The target is a bacterial acyl-CoA hydrolase: MNDSPDPRTCLPAHRQPELRVMPMPADLNPEGNVFGGWIMSMVDIAGAIPAHRRARSRVATVAVNSFAFRQPVSVGDLVSFYAEVVATGRSSVTVDVEVYAERDLENPVVVKVTEARLTYVALDEHGRKQLVPPASPAAPERPAPPSHS

The starting antibody Fv, numbered sequentially along each chain: VH: DVQLQESGPSLVKPSQTLSLTCSVTGDSVADGFWSWIRKFPGNRLEYMGYVADDGSPNYNPSLKSRISITRDTSKNQYYLDLNSVTTEDTATYYCANLFDGYWGQGTLVTVSA VL: DIVLTQSPATLSVTPGNSVSLSCRASQSVFYFLHWYQQKSHESPRLLIKAVSERVSGIPSRFSGSGSGTDFTLSINSVETEDFGMYFCQQSFNLPTTFGGGTKLEIK

Computed backbone of the complex, before any changes:
């Protein structure tokens, strides 16, 4: 008895979260867990930050390529959102988002709450899609294998 | 004005490959996400897949072993190939850009012996 | 796959009256829910994206609301050109899926 996969893990080393927040009491369901809508909104915001940086423009979510809700979030959790650009197209930016909860002040544990991959499209000031500029020389996009046709 | 237009056969025999072309004007298939959607008798719509702005496809898992979506940016076209069709593949096929909300007129493809 | 259930299947209305069309998702799609109109012999037309964002050129009598699993398209003061089929679509999980549609017809 006890051979369930252990959900405990560590925060990503040497990475900064895009968001680190505690849920408000109004974000809880009757059982004291955070509504999934709150998590999804924060995932979308967190992913958009590096996407906006890469596109140098507004972005809009085109697709949720994958989304896994693994653990609930409870009152008292400190929730950290990590996002990283993993691919770009001519007008799109694909981002991985990982979400961790830190809980239990006396016996602190970290669990992965959510992982998602989202694709954003770059937008001009009229809401039309536009090209993503070339990678900046000062902050080059890491060499992901091309997925070109 | 963005226009999408499907072309291809209206009748295909079972076990053959259904091949359709979408011709796009007013926008570039090299940018954005270009989908194939089909509408079965009885008004059920099914997403089949897309080709993205980096040329990579996404396919509905229900079709993954039979479907190929490709593009030719020089002709500003993208294509659907659906292998090993059966009568249950009879539908109206649309090309579409779902993000921008552009759809073709649709083409009825009947699969029968 | 996420199932979208639209109700009613058919809705009869006199022009000038207001209606609401329902879409219910089998699991939360958060705000990744969109509405289309399809008239006879025409292709679908995107009306509203992300629950409540009217697409440019769509009349203000169309509005959307809801969240999570329950969504509503409202048409205030239906006009004769509004009759046809209405579909909801979710883009939260691939494969994207569509509802079975609501036929809006003249009473």
């Amino acid at each position: 008895m006890n051979d369930s996969p252990d959900p405990r893990t560590c925060l990503p080393a040497h990475r900064q979260p895009e968001l680190r927040v505690m849920p408000m009491p109004a974000d809880l369901n009757p059982e004291g867990n955070v509504f999934g809508g709150w998590i999804m909104s924060m995932v979308d915001i967190a992913g958009a930050i590096p996407a906006h940086r890469r596109a140098r423009s507004r972005v809009a979510t085109v697709a949720v390529n994958s989304f896994a809700f693994r653990q609930p979030v409870s009152v008292g959790d400190l929730v950290s959102f990590y996002a990283e650009v993993v691919a770009t197209g001519r007008s799109s930016v694909t981002v991985d988002v990982e979400v961790y909860a830190e809980r239990d002040l006396e016996n602190p544990v970290v669990v992965k709450v959510t992982e998602a991959r989202l694709t954003y499209v770059a937008l001009d000031e009229h809401g039309r899609k536009q090209l993503v500029p070339p990678a900046s020389p000062a902050a080059p996009e890491r060499p992901a294998p091309p997925s070109h046709s | 004005d963005v226009q999408l237009q499907e072309s291809g056969p209206s009748l295909v025999k079972p076990s053959q490959t259904l091949s359709l072309t979408c011709s796009v004007t007013g926008d570039s298939v090299a940018d954005g996400f270009w989908s194939w959607i089909r509408k079965f008798p009885g008004n059920r719509l099914e997403y089949m897949g897309y080709v993205a702005d980096d040329g990579s496809p996404n396919y509905n898992p229900s079709l993954k072993s039979r479907i190929s979506i490709t593009r030719d940016t020089s002709k500003n076209q993208y294509y659907l190939d659906l292998n090993s069709v059966t009568t249950e593949d009879t539908a109206t096929y649309y090309c579409a850009n779902l993000f921008d909300g552009y759809w073709g007129q649709g083409t009825l493809v009947t699969v029968s012996a | 796959d996420i199932v979208l259930t639209q109700s009613p299947a058919t809705l009869s209305v006199t022009p000038g009256n207001s209606v609401s069309l329902s879409c219910r998702a089998s699991q939360s799609v958060f705000y990744f829910l969109h509405w289309y109109q399809q008239k006879s012999h025409e292709s679908p037309r995107l009306l509203i994206k992300a629950v409540s964002e009217r697409v440019s050129g769509i009349p203000s009598r169309f509005s959307g609301s809801g969240s999570g699993t329950d969504f509503t398209l409202s048409i205030n003061s239906v006009e004769t050109e509004d009759f046809g089929m209405y579909f909801c679509q979710q883009s939260f999980n691939l494969p994207t899926t569509f509802g079975g549609g609501t036929k809006l017809e003249i009473k």

Every structure, gain, loss and neutral result described here is a computational estimate rather than a measurement.

## Candidate 1

The edits are heavy-chain D31->N + light-chain L94->Y. D31 packs against target R90 and K129 and forms a salt bridge with R90, while L94 only grazes target V64 and N65. The result is a large predicted loss against the starting reference, with no reliable pose. Removing a charge beside two basic residues may hurt, but either edit could be responsible.

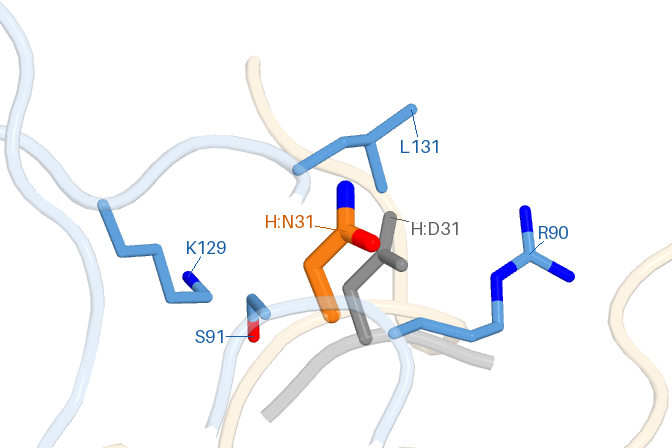
Heavy-chain D31->N near target R90, S91 and K129, with the old side chain gray, the new one orange and the target blue. Only one of the repeated predictions is pictured each time, with dashes for its possible hydrogen bonds; the text counts only contacts that most of the models share.

## Candidate 2

In heavy-chain G32->S + G55->Q, the first glycine has a backbone hydrogen bond with target S91, and the second has no lasting contact. This candidate is expected to be a weaker binder. Its placement is uncertain, so contacts cannot tell us why.

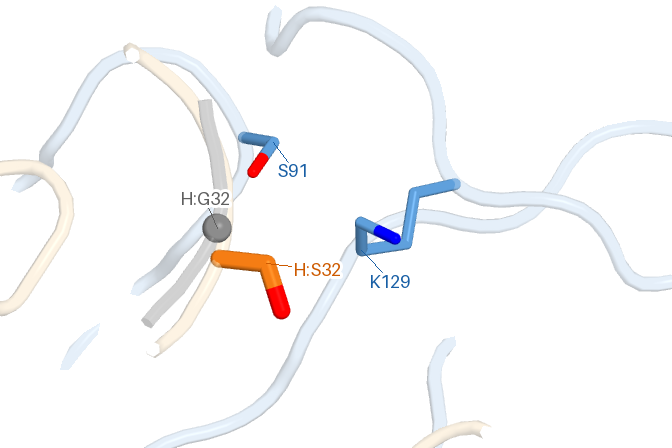
Heavy-chain G32->S near target S91 and K129.

## Candidate 3

Next comes heavy-chain D53->I + light-chain L94->V. D53, in CDR-H2, rests against target G89 and R90 and hydrogen-bonds to the backbone of R90, S91 and S92 and to both serine side chains. L94 is peripheral. A large loss is predicted, and no dependable pose emerges. Isoleucine's side chain cannot accept hydrogen bonds, making D53->I the likelier cause.

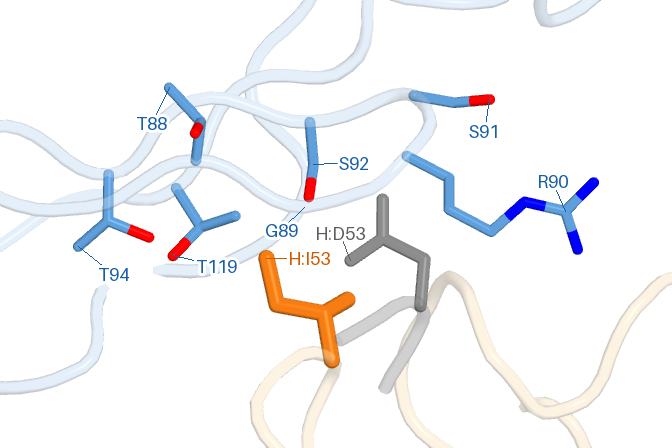
Heavy-chain D53->I beside target G89, R90, S91 and S92.

## Candidate 4

This candidate combines heavy-chain G32->A + light-chain F30->G. G32 hydrogen-bonds to target S91, and F30 lies against target G36, G37 and M40. It is expected to be a much stronger binder and becomes the reference.

A32 packs on target K129, while G30 barely reaches the target. Heavy-chain D31 takes over the S91 bond and gains target L131, and light-chain Y31 gains target S41. Some contacts disappear, including heavy-chain D100's salt bridge with K129. Shedding the ring may let the loops settle better, though the added methyl could also contribute.

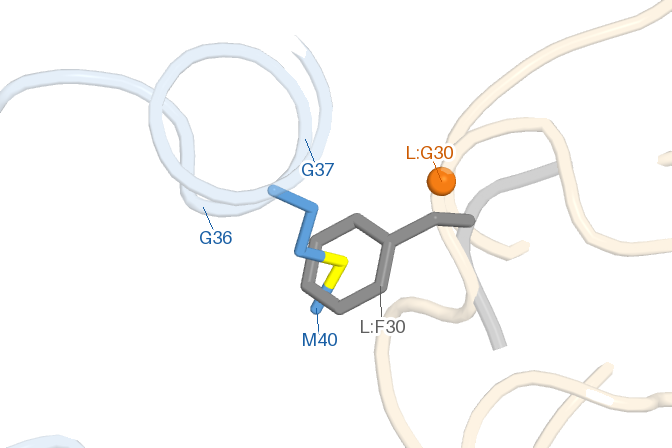
Light-chain F30->G beside target G36, G37 and M40.

## Candidate 5

The pair is heavy-chain D31->Y + light-chain Y31->W. D31 contacts target R90, S91 and L131, while Y31 packs on target S41 and D44 and hydrogen-bonds to D44. The prediction is a large loss. Both new rings add packing, tyrosine on target K129 and tryptophan on target I45, but the R90 salt bridge disappears. Extra bulk may be a poor substitute for that charge pair.

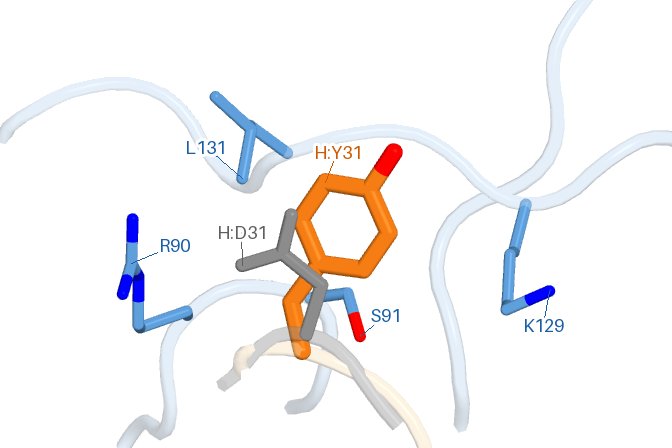
Heavy-chain D31->Y among target R90, S91, K129 and L131.

## Candidate 6

Here the edits are heavy-chain F99->P + light-chain G30->F. F99, in CDR-H3, covers target strand residues A60, T61, V62 and V121, while G30 skims target G37 and M40. A much weaker binder is expected, with no trustworthy pose. Proline probably cannot cover this largely hydrophobic patch, and restoring F30 may undo part of the earlier gain.

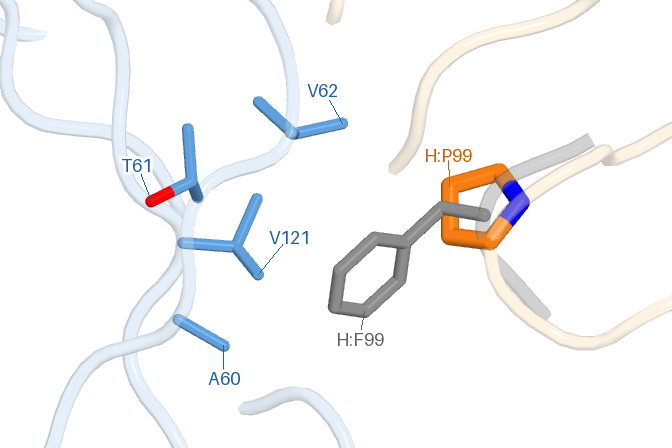
Heavy-chain F99->P, laid onto the reference pose, near target A60, T61, V62 and V121.

## Candidate 7

Heavy-chain A30->L + light-chain V29->L enlarges two CDR1 residues. A30 touches target R90, and V29 brushes target M40. The outcome is a predicted loss. Heavy-chain L30 keeps the R90 contact, but light-chain L29 has no steady partner. Heavy-chain D31 loses target L131 and light-chain F92 loses target F69, suggesting that the larger side chains disturb nearby packing.

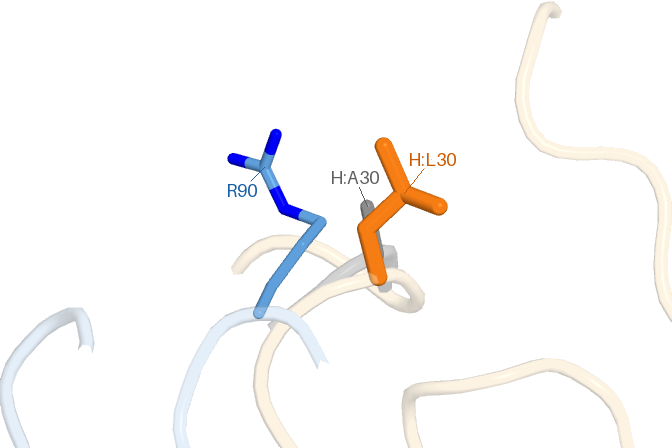
Heavy-chain A30->L beside target R90.

## Candidate 8

The edits are heavy-chain P57->L + light-chain L94->E. P57 has no steady contact, and L94 grazes target V64 and N65. This is a predicted gain, and both edits enter the reference. L57 stays clear of the target and E94 only brushes N65. Light-chain F92 gains V64, while heavy-chain A30 loses target R90, so any benefit is probably indirect.

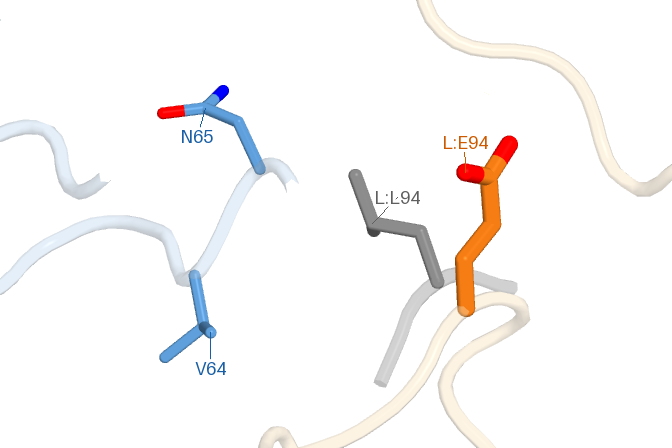
Light-chain L94->E near target V64 and N65.

## Candidate 9

In heavy-chain D54->N + light-chain T96->P, D54 just reaches target G89, and T96 has no lasting contact. Predicted binding is essentially unchanged, so the reference stays. N54 skims target T88 and G89, and P96 remains off the interface. Heavy-chain F33 gains packing on target T119 and heavy-chain Y50 a hydrogen bond to target N65, apparently to little net effect.

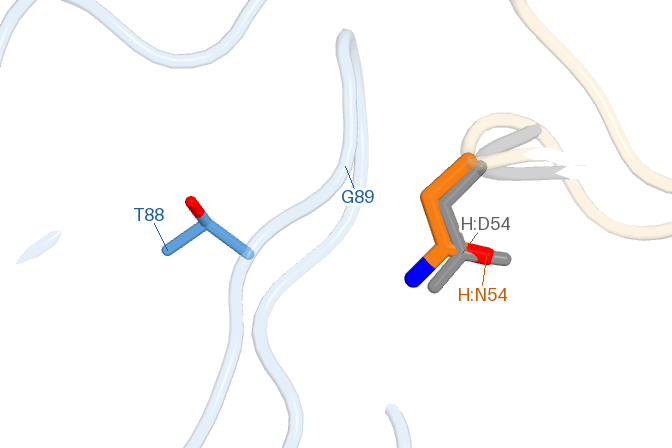
Heavy-chain D54->N near target T88 and G89.

## Candidate 10

Next is heavy-chain Y50->R + F99->T. Y50 lightly touches target A63 and N65, while F99 spans target A60, T61, V62, V121 and L123. The model predicts a large loss. The pose shifts, R50 only grazes N65, and T99 retains just V62. Threonine is probably too small for the patch, although the arginine may share the blame.

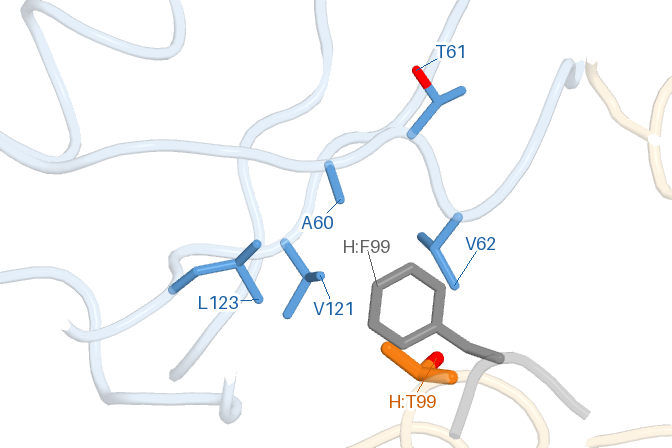
Heavy-chain F99->T near target A60, T61, V62, V121 and L123.

## Candidate 11

This candidate pairs heavy-chain Y50->Q + light-chain S28->W. Y50 brushes target A63 and N65, and S28 brushes target G36, G37 and M40. It is expected to be a far weaker binder. Q50 has no steady contact. W28 packs on target G37, M40 and S41, while light-chain Y31 loses its packing on target S41 and D44. The tryptophan may crowd Y31 away from the helix.

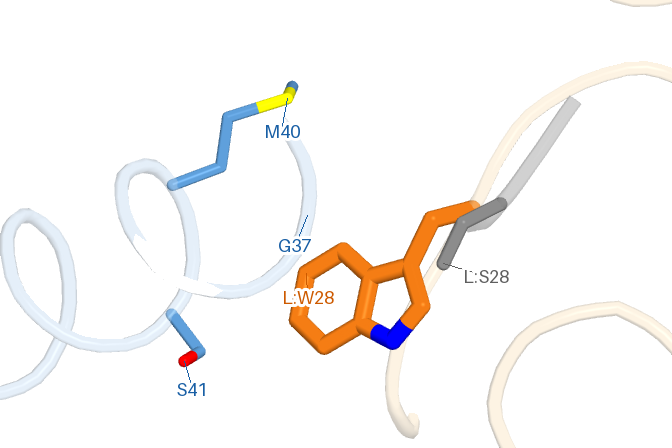
Light-chain S28->W near target G37, M40 and S41, with the old binder laid onto the new pose.

## Candidate 12

Light-chain N93->G + T96->P changes two CDR-L3 residues, neither in steady contact with the target. A stronger binder is expected, and it becomes the reference. The contacts do not change and so offer no explanation. Glycine and proline might together favor a suitable loop shape. T96->P also appeared in the neutral candidate 9, but neither edit is tested alone.

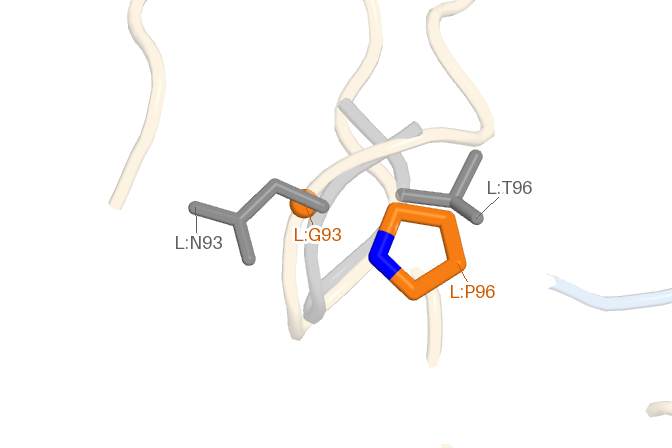
Light-chain N93->G + T96->P, with no target residue close enough to draw.

## Candidate 13

The edits are heavy-chain D31->E + light-chain F32->Q. D31 contacts target R90, S91 and L131, and F32 packs on target D44, T61 and V64. A large predicted loss follows. E31 keeps all three partners, including the salt bridge. Q32 loses D44, as does light-chain Y31, and heavy-chain F99 loses T61. This suggests that the F32 ring supports its neighbors, though glutamate's extra length could also matter.

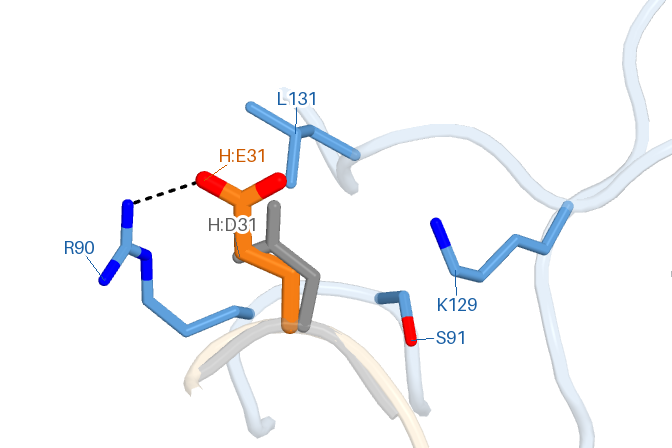
Heavy-chain D31->E among target R90, S91, K129 and L131.

## Candidate 14

In heavy-chain F99->Y + light-chain Y31->D, F99 covers the target's strand patch, while Y31 packs on target S41 and D44 and hydrogen-bonds to D44. The candidate is expected to bind far more weakly. The pose moves, Y99 keeps only target A60 and V121, and light-chain D31 hydrogen-bonds only to S41. The added hydroxyl may suit the hydrophobic patch poorly, and the aspartate may repel D44.

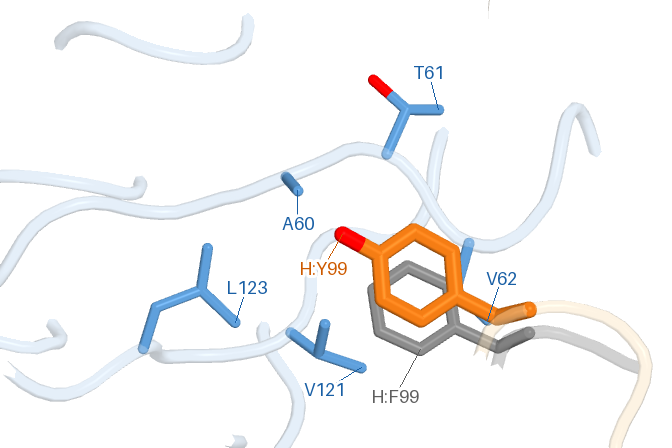
Heavy-chain F99->Y near target A60, T61, V62, V121 and L123.

## The overall best

Candidate 12 carries heavy-chain G32->A + P57->L and light-chain F30->G + N93->G + L94->E + T96->P. It has a confidently modelled interface and is expected to be a much stronger binder than the start.

Its sequence is: VH: DVQLQESGPSLVKPSQTLSLTCSVTGDSVADAFWSWIRKFPGNRLEYMGYVADDGSLNYNPSLKSRISITRDTSKNQYYLDLNSVTTEDTATYYCANLFDGYWGQGTLVTVSA VL: DIVLTQSPATLSVTPGNSVSLSCRASQSVGYFLHWYQQKSHESPRLLIKAVSERVSGIPSRFSGSGSGTDFTLSINSVETEDFGMYFCQQSFGEPPTFGGGTKLEIK

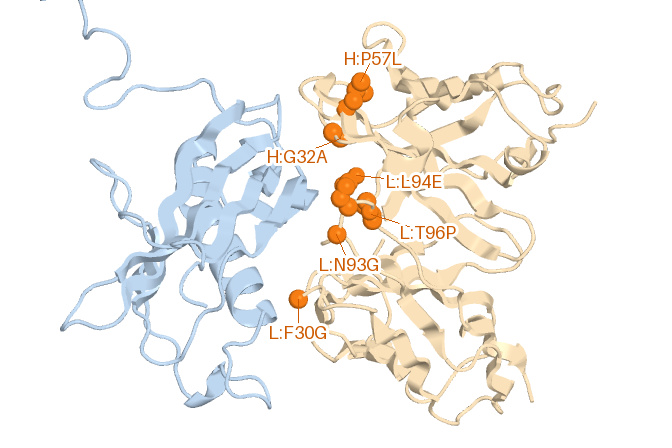
The final complex, with the target pale blue, the binder pale orange and the changed side chains as orange spheres.

## What this target wants

Because every candidate changes two residues, single-position preferences are inferences. At the target's loops, the predictions favor aspartates: heavy-chain D53 for hydrogen bonds to R90, S91 and S92, heavy-chain D31 for R90, and the unedited heavy-chain D27 for K129. A small heavy-chain A32 also fits against K129.

Across the target's strands and helix, they favor aromatic rings. Heavy-chain F99 covers the patch around V62 and V121, with heavy-chain F33 on V62 and S92. Light-chain Y31 hydrogen-bonds to D44, light-chain F32 spans D44, T61 and V64, and light-chain F92 packs on M40, V64, F67 and F69.

The predictions disfavor replacing heavy-chain D31, D53 or F99 and light-chain Y31 or F32, even with similar residues where those are tried. They also disfavor bulk at light-chain positions 28 to 30, near target G37 and M40. The predicted gains come from pairs of edits around this core that leave its side chains intact.